# Lecture notes: a nanobody against a guanyltransferase C-terminal domain protein

The target was the metazoan mannose-1-phosphate guanyltransferase C-terminal domain-containing protein, and the binder was a nanobody; both are numbered sequentially along the chains shown.

Target sequence: MSLLAQELSLKMRSTILKDAVIKSNSWLESCIVGWRCCVGKWVRMEGTTVLGEDVIVKDEMYINGGQVLPHKSIATSVPEPQIIM

Starting nanobody: QVKLQESGGGLVQPGESLTLSCAVSVRIDDNRKDGWYRQAPGKQREMVASINSKGRTVYLDSVKGRFTVSRDNTKNTVKLQMNSLKPEDTAIYYCNADVIREDDFDDYWGQGTQVTVSS

Backbone model:
């Protein structure tokens, strides 16, 4: 992964914990990304979304206020706040 | 090049069992998450089961207790045991692997195998 690809993602008021990966062209606002999470390309997360450890967010997902428990994978957008167990 | 190939799908009656198998063409490095997803006609793809590199499993609520995911590293295969099948389990089932590295991760999908549970 080049440094340029990492710089194409926006992370506003967001905390990215150790070993997490955010792929290019993603937008994160007011989010917490847990340890070793993987966020795909063209992902938009907002609304105080919290990803537990080892969560994978597939490309092109939209998450608004998602509280995602550890080890889950998100392959369908979460357009309204909810807990993903 | 990594390729995933599913097998074991078919037509069964309610209450029967099937075992899906996913062959991985080459050994993938340690840090990966393997899983099974399904997509029924007119619905979005959903995660059915996953297993991480430490063996932790996660299941869709509607399949808990009926489905079991496992991985055999010596045979480079991932399996999904599906018991007590219901018509709502009818879907194309896809094998998926996410290979996680320090600065990136790669996402690999199989072509899918049809599972049909007669209504």
């Amino acid at each position: 992964m080049s440094l340029l690809a990492q710089e194409l993602s926006l992370k506003m008021r967001s905390t990215i914990l150790k070993d997490a990966v955010i792929k290019s062209n993603s937008w994160l606002e007011s989010c917490i990304v847990g340890w070793r999470c993987c966020v795909g390309k063209w992902v938009r997360m907002e609304g105080t979304t919290v990803l537990g450890e080892d969560v994978i967010v597939k490309d092109e997902m939209y998450i608004n206020g998602g509280q995602v428990l550890p080890h889950k994978s998100i392959a369908t957008s979460v357009p309204e706040p909810q807990i993903i167990m | 090049q990594v390729k995933l190939q599913e097998s074991g799908g078919g037509l069964v009656q309610p209450g029967e069992s099937l075992t899906l198998s996913c062959a991985v063409s080459v050994r993938i490095d340690d840090n990966r998450k393997d899983g099974w997803y399904r997509q029924a006609p007119g619905k979005q793809r959903e995660m059915v089961a996953s297993i991480n590199s430490k063996g932790r499993t996660v299941y869709l609520d509607s399949v808990k207790g009926r489905f079991t995911v496992s991985r055999d590293n010596t045979k480079n295969t991932v399996k999904l045991q599906m018991n007590s099948l219901k018509p709502e389990d009818t879907a194309i089932y896809y094998c998926n692997a996410d290979v996680i590295r320090e600065d990136d991760f790669d996402d690999y999908w199989g072509q899918g195998t049809q599972v049909t549970v007669s209504s």

Structures and outcomes alike were computed here, not measured.

## p.Tyr59Gln + p.Asp98Asn + p.Phe105Ser

This variant changed one residue in CDR2 and two in CDR3. It was far less likely to bind than the starting nanobody, by the model, so the start remained the working design.

Binder Phe105 had packed across target Lys23, Cys38, Val39 and Gly40, with its backbone hydrogen-bonded to Lys23. Asp98 had packed on target Ile56 and formed a salt bridge with Lys58, while Tyr59 had only grazed Lys72. The variant had no reliable predicted placement, so its new contacts could not be read. Serine offers much less surface than phenylalanine, and asparagine lacks aspartate's charge; either loss may have contributed, but the three mutations were not separated.

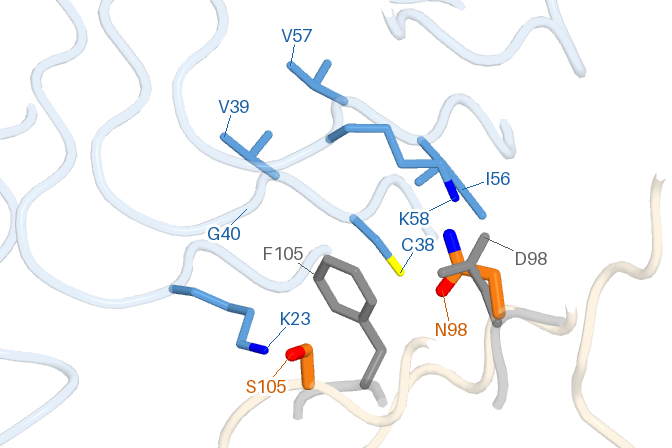
Binder mutations p.Asp98Asn and p.Phe105Ser on the earlier design's pose, with old side chains gray, new ones orange, and target residues including Lys23, Cys38, Ile56 and Lys58 blue. Throughout, dashed lines are the polar contacts of just the one model drawn; some don't hold up in repeat predictions, and the text doesn't count them.

## p.Arg56Tyr

Here a single CDR2 arginine became tyrosine. The variant scored above the starting nanobody in the prediction and became the new working design, carrying Tyr56 forward.

Arg56 had both hydrogen-bonded to and packed on target His71. Tyr56 kept the packing but not the hydrogen bond. Elsewhere, binder Asn52 gained a hydrogen bond to target Asp54. Because the mutation was tested alone, the predicted gain belongs to it, including any knock-on effect at Asn52. A likely reason is that tyrosine's aromatic ring suits packing against histidine.

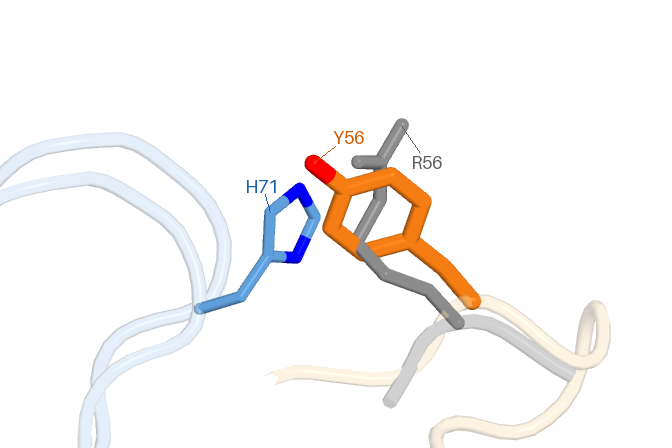
Binder mutation p.Arg56Tyr beside target His71.

## p.Asn52Thr + p.Tyr59Met + p.Phe105Tyr

Two CDR2 mutations were combined with one in CDR3. By the model, this variant was far less likely to bind than the working design, which stayed unchanged.

Before the change, Asn52 hydrogen-bonded to target Asp54, and the backbone of Tyr59 hydrogen-bonded to Lys72. Phe105 packed on target Val21, Lys23, Cys38, Val39 and Gly40, again with a backbone hydrogen bond to Lys23. None of the replacements could be placed dependably. Tyrosine keeps an aromatic ring but adds a polar hydroxyl, which may have suited the Phe105 site poorly. With three mutations together, that remains only a possibility.

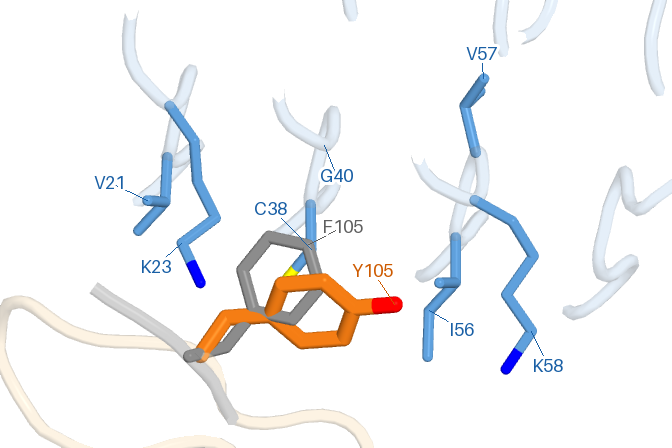
Binder mutation p.Phe105Tyr near target residues including Val21, Lys23, Cys38 and Ile56.

## p.Val58Tyr + p.Asn96His + p.Glu102Tyr

This variant brought a larger aromatic residue into CDR2 and altered two CDR3 positions. Its predicted score fell far below that of the working design, and none of the mutations was kept.

Val58 had packed on target His71 and Lys72, Asn96 had hydrogen-bonded to Lys58, and Glu102 had made only a marginal contact with Val21. The model gave no trustworthy arrangement for the replacements. Tyrosine is much bulkier than valine, so crowding at position 58 is one plausible contributor, though the test did not isolate it.

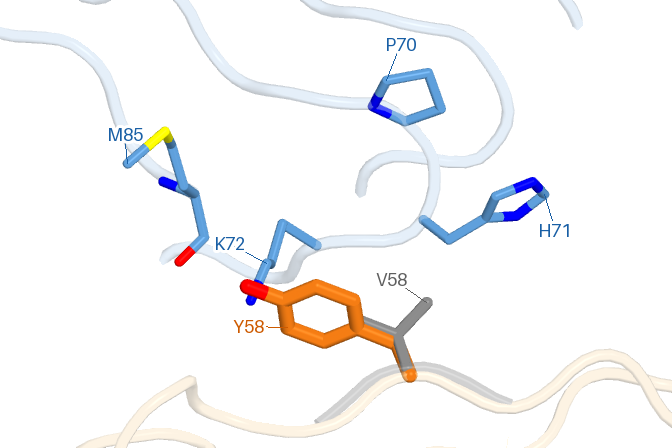
Binder mutation p.Val58Tyr on the earlier design's pose, near target Pro70, His71, Lys72 and Met85.

## p.Val58Ile + p.Asp104Leu + p.Asp107Asn

A conservative CDR2 mutation was joined by two that removed acidic side chains from CDR3. The model rated this variant far less likely to bind, leaving the working design as it was.

Val58 had packed on target His71 and Lys72. Asp104 had formed a salt bridge with target Lys23, and Asp107 another with Lys58. Leucine and asparagine carry no charge, so neither could replace those salt bridges. That loss is a reasonable suspect, but the larger isoleucine changed at the same time and the predicted placement was unreliable.

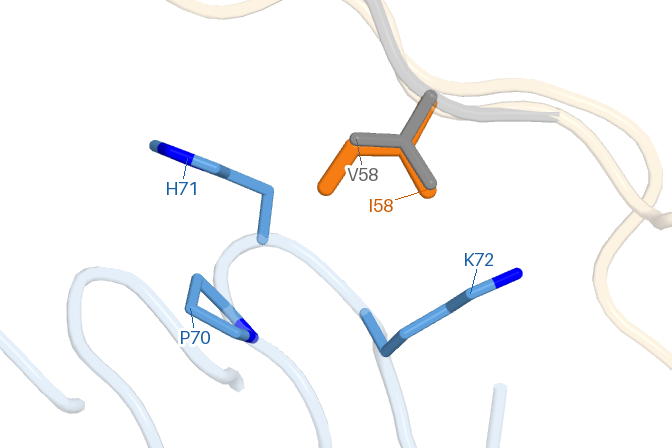
Binder mutation p.Val58Ile on the earlier design's pose, near target Pro70, His71 and Lys72.

## p.Lys33Met + p.Val58Ala + p.Asn96Pro

One residue in each CDR was altered. The outcome was a predicted score far below the working design's, so Lys33, Val58 and Asn96 were retained.

In CDR1, the Lys33 side chain had hydrogen-bonded to the backbone of target Asp54 and His71 while packing on Ile56. Val58 had covered His71 and Lys72, and Asn96 had hydrogen-bonded to Lys58. No new contacts could be assigned with confidence. Methionine can offer nonpolar contact but not lysine's positive charge, a possible weakness beside Asp54. The separate effects of the three mutations stayed unresolved.

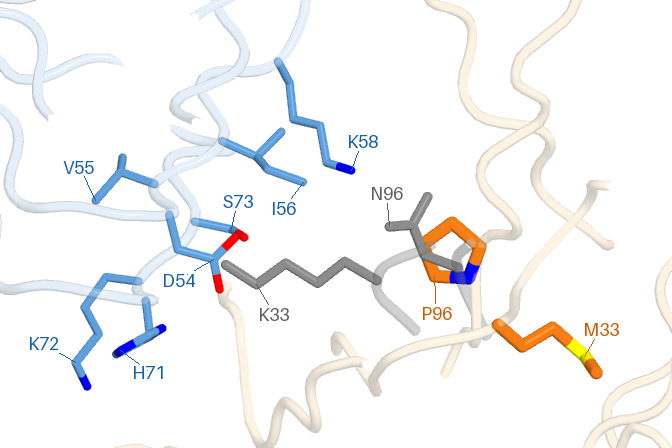
Binder mutations p.Lys33Met and p.Asn96Pro on the earlier design's pose, near target residues including Asp54, Ile56, Lys58 and His71.

## p.Lys33Arg + p.Arg101Tyr + p.Glu102Pro

This variant exchanged one basic residue for another in CDR1 and changed two neighbors in CDR3. It was more likely to bind than the working design, by the model, and all three mutations were carried forward.

Arg33 kept Lys33's hydrogen bonds to the backbone of target Asp54 and His71 and its packing on Ile56. It also formed a salt bridge with Asp54 and packed on His71. Positions 101 and 102 made only slight contact with target Val21 before and after. The added contacts at Arg33 offer a plausible explanation, since its positive charge suits Asp54, but the gain cannot be assigned to that mutation alone.

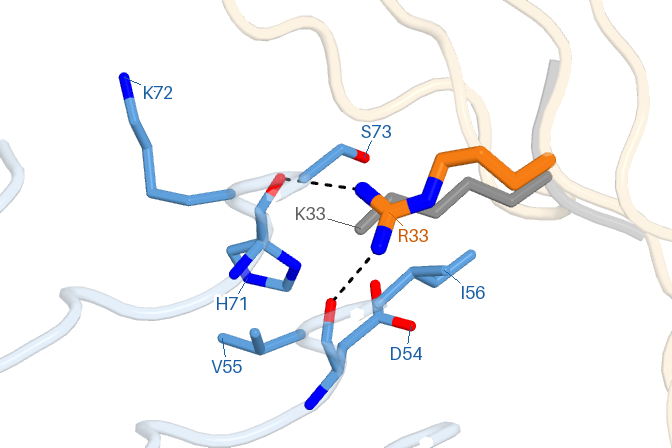
Binder mutation p.Lys33Arg near target residues including Asp54, Ile56, His71 and Lys72.

## p.Asn52Leu + p.Tyr56Thr + p.Asn96Asp

Two CDR2 residues and one CDR3 residue changed together. This variant scored far below the working design in the prediction, and all three mutations were set aside.

Asn52 had hydrogen-bonded to target Asp54, Tyr56 had packed on His71, and Asn96 had hydrogen-bonded to Lys58. The new side chains had no dependable placement. Leucine's side chain cannot form the hydrogen bond that asparagine made, while threonine lacks tyrosine's ring; these losses may have mattered. The combination gave no separate verdict on Asp96.

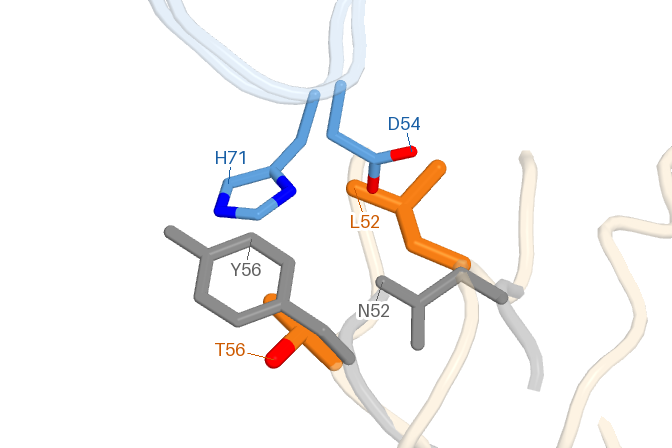
Binder mutations p.Asn52Leu and p.Tyr56Thr on the earlier design's pose, near target Asp54 and His71.

## p.Arg33Tyr + p.Val58Tyr + p.Ile100Met

These mutations fell in CDR1, CDR2 and CDR3 respectively. By the model, the variant was far less likely to bind; the working design therefore kept Arg33, Val58 and Ile100.

Arg33 had bridged to target Asp54, hydrogen-bonded to the backbone of Asp54 and His71, and packed on Ile56 and His71. Val58 had packed on His71 and Lys72, and Ile100 on Cys38. The replacements could not be positioned reliably. Tyrosine lacks arginine's positive charge, so loss of the Asp54 salt bridge is one likely contributor among three simultaneous changes.

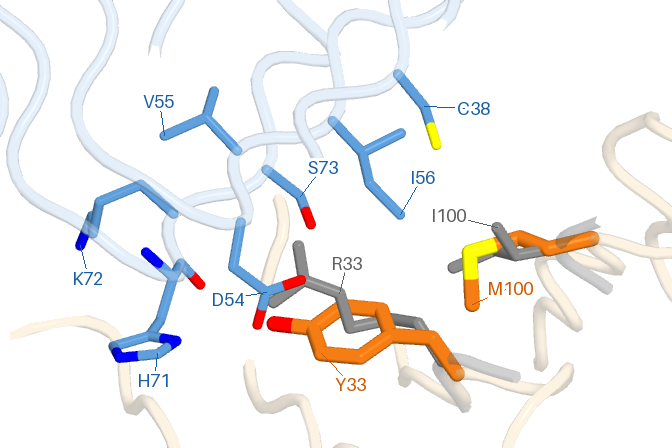
Binder mutations p.Arg33Tyr and p.Ile100Met on the earlier design's pose, near target residues including Cys38, Asp54, Ile56 and His71.

## p.Asp103Asn + p.Asp104Tyr + p.Phe105Val

Three consecutive CDR3 residues were replaced. The predicted score dropped far below that of the working design, which was again retained.

Asp103 had touched target Val21 only lightly. Asp104 had formed a salt bridge with Lys23, while Phe105 had packed on Lys23, Cys38, Val39 and Gly40 and hydrogen-bonded to Lys23 through its backbone. The new contacts were too uncertain to interpret. Tyrosine removed the negative charge facing Lys23, and valine supplied less surface than phenylalanine. Both could have hurt, but their shares are unknown.

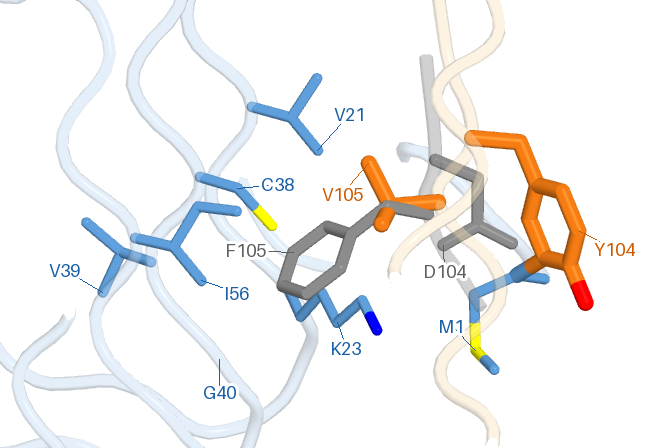
Binder mutations p.Asp104Tyr and p.Phe105Val near target residues including Val21, Lys23, Cys38 and Ile56.

## p.Val58Ala

This variant shortened one nonpolar CDR2 side chain. It was less likely to bind than the working design, by the model, so Val58 stayed.

Val58 had packed on target His71 and Lys72; Ala58 made only slight contact with both. Here the mutation stood alone, linking the predicted decline directly to position 58. The simplest inference is that alanine was too small to preserve valine's packing surface.

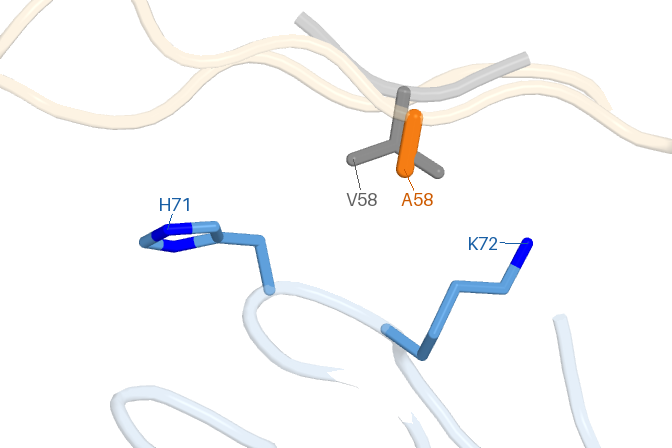
Binder mutation p.Val58Ala near target His71 and Lys72.

## p.Asn52Asp + p.Ser53Asn + p.Asp104Ser

Two adjacent CDR2 mutations accompanied one in CDR3. The variant scored below the working design in the prediction, and none was carried forward.

Asn52 had hydrogen-bonded to target Asp54, but Asp52 made no lasting target contact. Position 53 had none before or after. Asp104's salt bridge with Lys23 gave way to slight contact between Ser104 and target Val21 and Lys23. Arg33 also lost its salt bridge with Asp54, though it gained a hydrogen bond to the backbone of Lys72. Losing Asp104's negative charge beside Lys23 may have contributed, but the combined changes prevent a firm assignment.

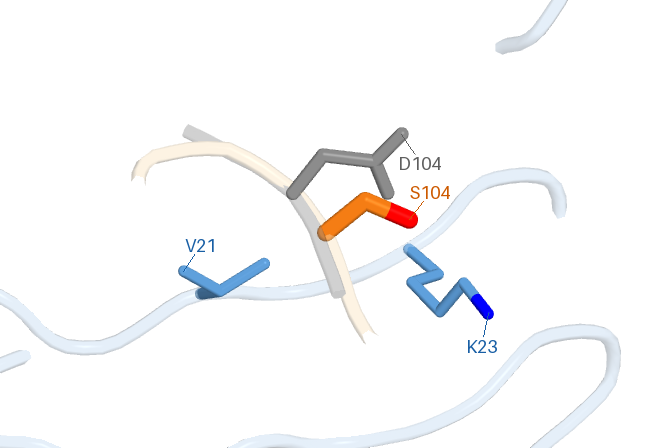
Binder mutation p.Asp104Ser near target Val21 and Lys23.

## p.Pro102Phe + p.Phe105Leu + p.Asp107Asn

All three mutations lay in CDR3. This variant was far less likely to bind, by the model, than the working design, which remained in place.

Pro102 had only brushed target Val21. Phe105 had packed on Lys23, Cys38, Val39 and Gly40 and made a backbone hydrogen bond to Lys23; Asp107 had formed a salt bridge with Lys58. No replacement had a reliable predicted pose. Leucine is nonpolar but lacks phenylalanine's aromatic ring, while asparagine lacks aspartate's charge. Either difference may have weakened the modelled interface.

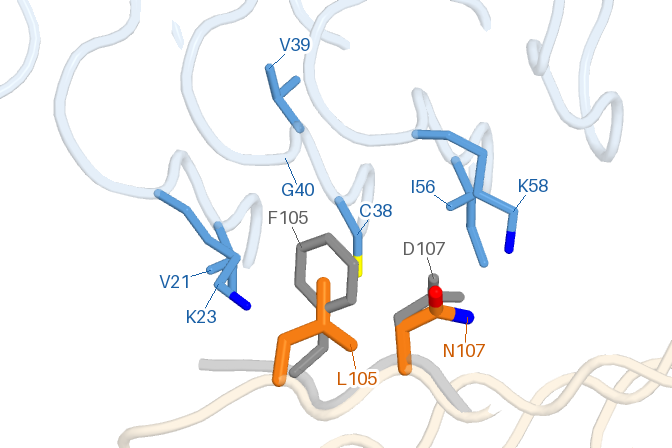
Binder mutations p.Phe105Leu and p.Asp107Asn on the earlier design's pose, near target residues including Lys23, Cys38, Ile56 and Lys58.

## p.Arg33Glu

A single CDR1 mutation reversed the side chain's charge. The predicted score fell far below the working design's, and Arg33 was retained.

Arg33 had formed a salt bridge with target Asp54, hydrogen-bonded to the backbone of Asp54 and His71, and packed on Ile56 and His71. Glu33 had no dependable placement. Since nothing else changed, the large predicted loss can be assigned to this mutation. Negative glutamate would be expected to repel negative Asp54.

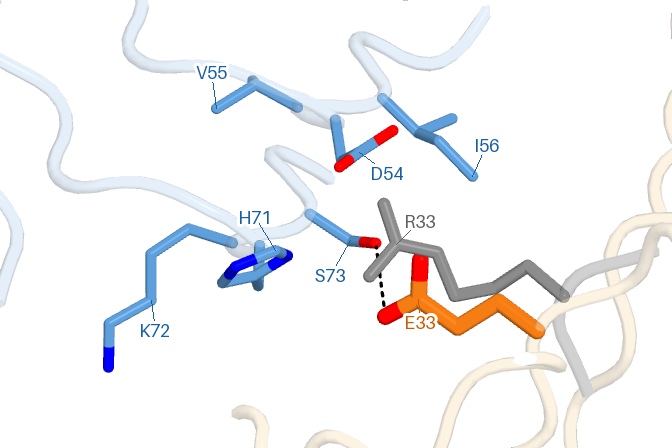
Binder mutation p.Arg33Glu near target residues including Asp54, Ile56, His71 and Lys72.

## p.Asn96Asp + p.Ile100Phe + p.Asp103Gln

This CDR3 variant changed charge at two positions and enlarged a nonpolar side chain at another. It was far less likely to bind, by the model, and the working design did not change.

Asn96 had hydrogen-bonded to target Lys58, Ile100 had packed on Cys38, and Asp103 had barely reached Val21. The new arrangement was unreliable. Phenylalanine may have been too bulky for the space occupied by Ile100, but no variant tested that mutation alone. The result also left Asp96 unresolved.

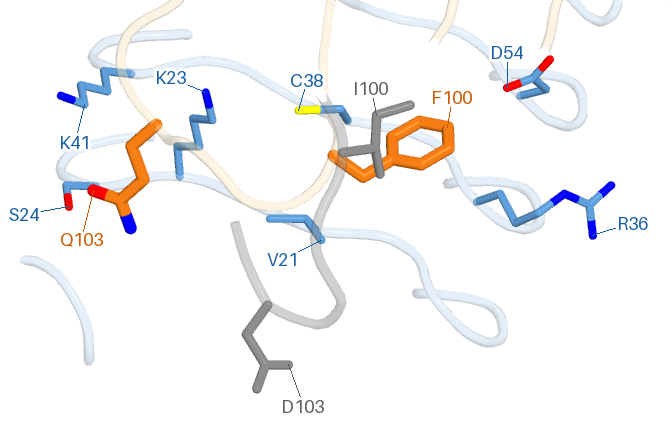
Binder mutations p.Ile100Phe and p.Asp103Gln near target residues including Val21, Lys23, Cys38 and Asp54.

## p.Arg33His + p.Tyr56Arg + p.Val58Ala

One CDR1 residue and two CDR2 residues were replaced. In the prediction, this variant scored far below the working design, so the existing trio was kept.

Arg33 had anchored to target Asp54 and His71 and packed on Ile56; Tyr56 had packed on His71, and Val58 on His71 and Lys72. The replacements could not be placed with confidence. The alanine at position 58 had already lowered the prediction when tested alone, so its smaller surface probably contributed. It did not by itself account for the larger decline seen here.

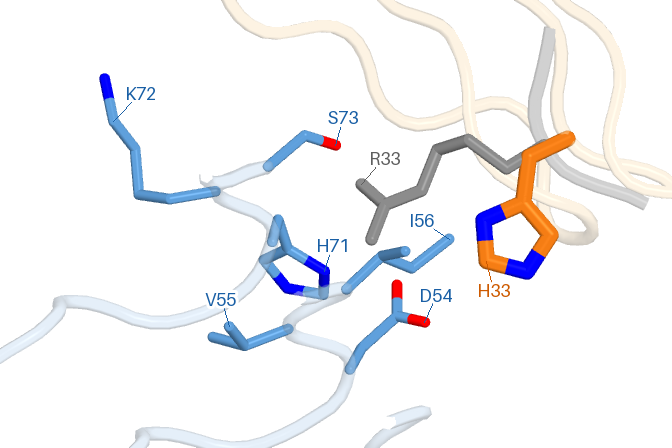
Binder mutation p.Arg33His on the earlier design's pose, near target residues including Asp54, Ile56, His71 and Lys72.

## p.Val58Thr + p.Asn96Lys + p.Phe105Tyr

One CDR2 mutation was paired with two in CDR3. The model rated the variant far less likely to bind than the working design, and all three were left behind.

Val58 had packed on target His71 and Lys72, Asn96 had hydrogen-bonded to Lys58, and Phe105 had packed on Lys23, Cys38, Val39 and Gly40 with a backbone hydrogen bond to Lys23. No replacement contact was dependable. Placing positive Lys96 near positive Lys58 would be expected to cause repulsion, although the other two mutations may also have contributed.

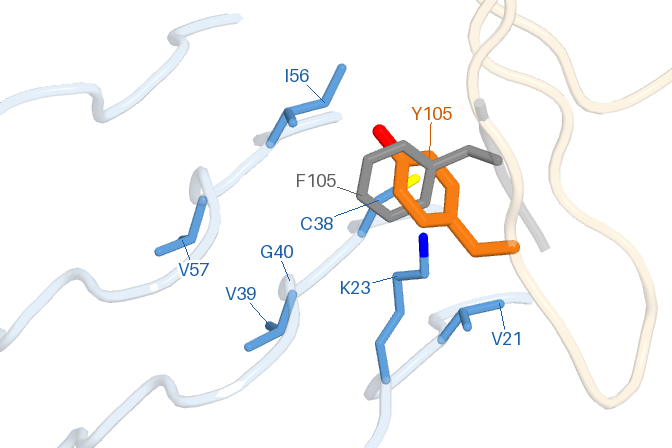
Binder mutation p.Phe105Tyr near target residues including Val21, Lys23, Cys38 and Ile56.

## p.Asp98Tyr + p.Pro102Tyr + p.Asp107Gly

Three CDR3 positions changed at once. This variant's predicted score was far below that of the working design, which was not updated.

Asp98 had packed on target Ile56 and formed a salt bridge with Lys58. Asp107 had made a second salt bridge with Lys58, while Pro102 had touched Val21 only slightly. The new residues lacked a trustworthy placement. Both acids facing Lys58 were removed together, which may have left its positive charge poorly matched. The effect of each mutation remained unknown.

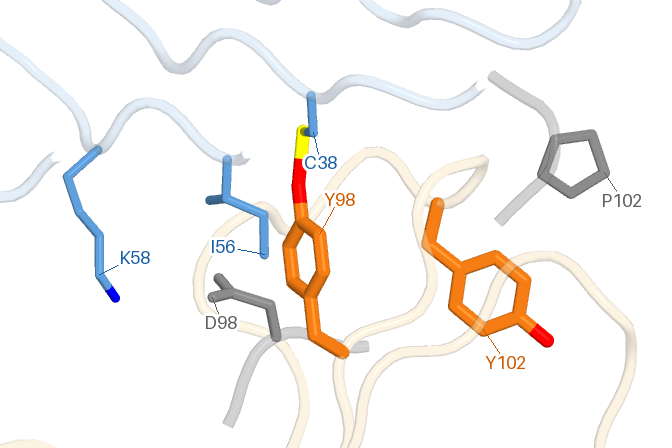
Binder mutations p.Asp98Tyr and p.Pro102Tyr near target Cys38, Ile56 and Lys58.

## p.Lys54Glu + p.Asn96Asp + p.Asp98Val

One CDR2 mutation was combined with two in CDR3. The variant was more likely to bind than the working design, by the model, and all three mutations were adopted.

Asn96's hydrogen bond to target Lys58 became a salt bridge from Asp96. Val98 kept the packing on Ile56 but gave up Asp98's salt bridge with Lys58. Position 54 had no lasting target contact before or after. Arg33 gained a hydrogen bond to the backbone of Lys72, while Phe105 lost its packing on Gly40. A plausible reading is that the acid at 96 suited Lys58 while nonpolar valine suited Ile56, but the gain belongs to the combination.

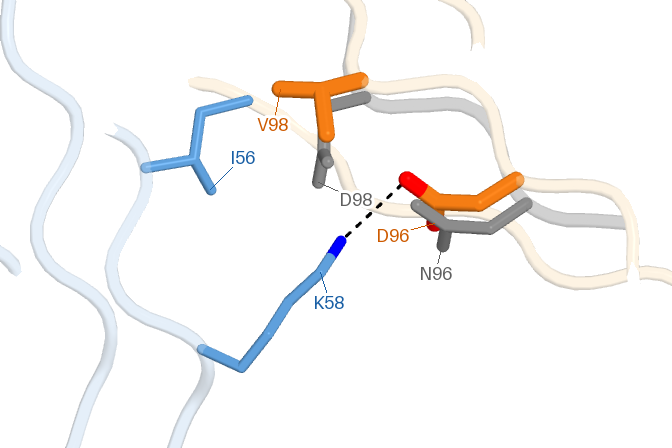
Binder mutations p.Asn96Asp and p.Asp98Val near target Ile56 and Lys58.

## The best design and its lessons

This last variant was the best overall, with a predicted score far above the starting nanobody's. It carried p.Lys33Arg, p.Lys54Glu, p.Arg56Tyr, p.Asn96Asp, p.Asp98Val, p.Arg101Tyr and p.Glu102Pro.

Best design: QVKLQESGGGLVQPGESLTLSCAVSVRIDDNRRDGWYRQAPGKQREMVASINSEGYTVYLDSVKGRFTVSRDNTKNTVKLQMNSLKPEDTAIYYCDAVVIYPDDFDDYWGQGTQVTVSS

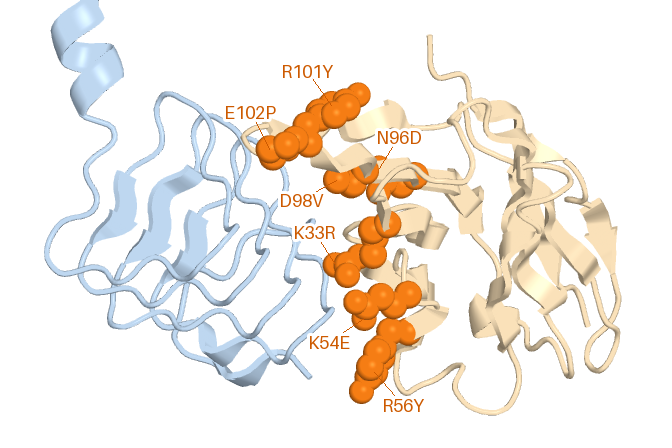
The whole final complex, with the target pale blue, the binder pale orange, and side chains that differ from the start shown as orange spheres.

The predictions favor a binder that matches the target's charges while covering its nonpolar patches. At binder position 33, they favor arginine near target Asp54, His71 and Ile56; glutamate there is the clearest choice to avoid. Tyrosine at 56 suits His71, and valine at 58 suits His71 and Lys72 better than alanine. Larger or more polar choices at 58 also fared poorly, but only in combinations.

In CDR3, Phe105 covers Val21, Lys23, Cys38 and Val39. Every variant replacing it fell far behind, though always with other mutations present. Keeping Ile100 against Cys38 is likewise sensible but not separately proven. Acids at 104 and 107 face Lys23 and Lys58, respectively, and variants that removed them did worse, again in company.

Positions 96 and 98 are best considered together: the winning combination placed aspartate near Lys58 and valine against Ile56. Asp96 also appeared in two poor variants, so it is no guarantee by itself. Asn52 is worth keeping for its hydrogen bond to Asp54, with the same caution about combined tests. The contacts do not explain any separate benefit from Glu54, Tyr101 or Pro102.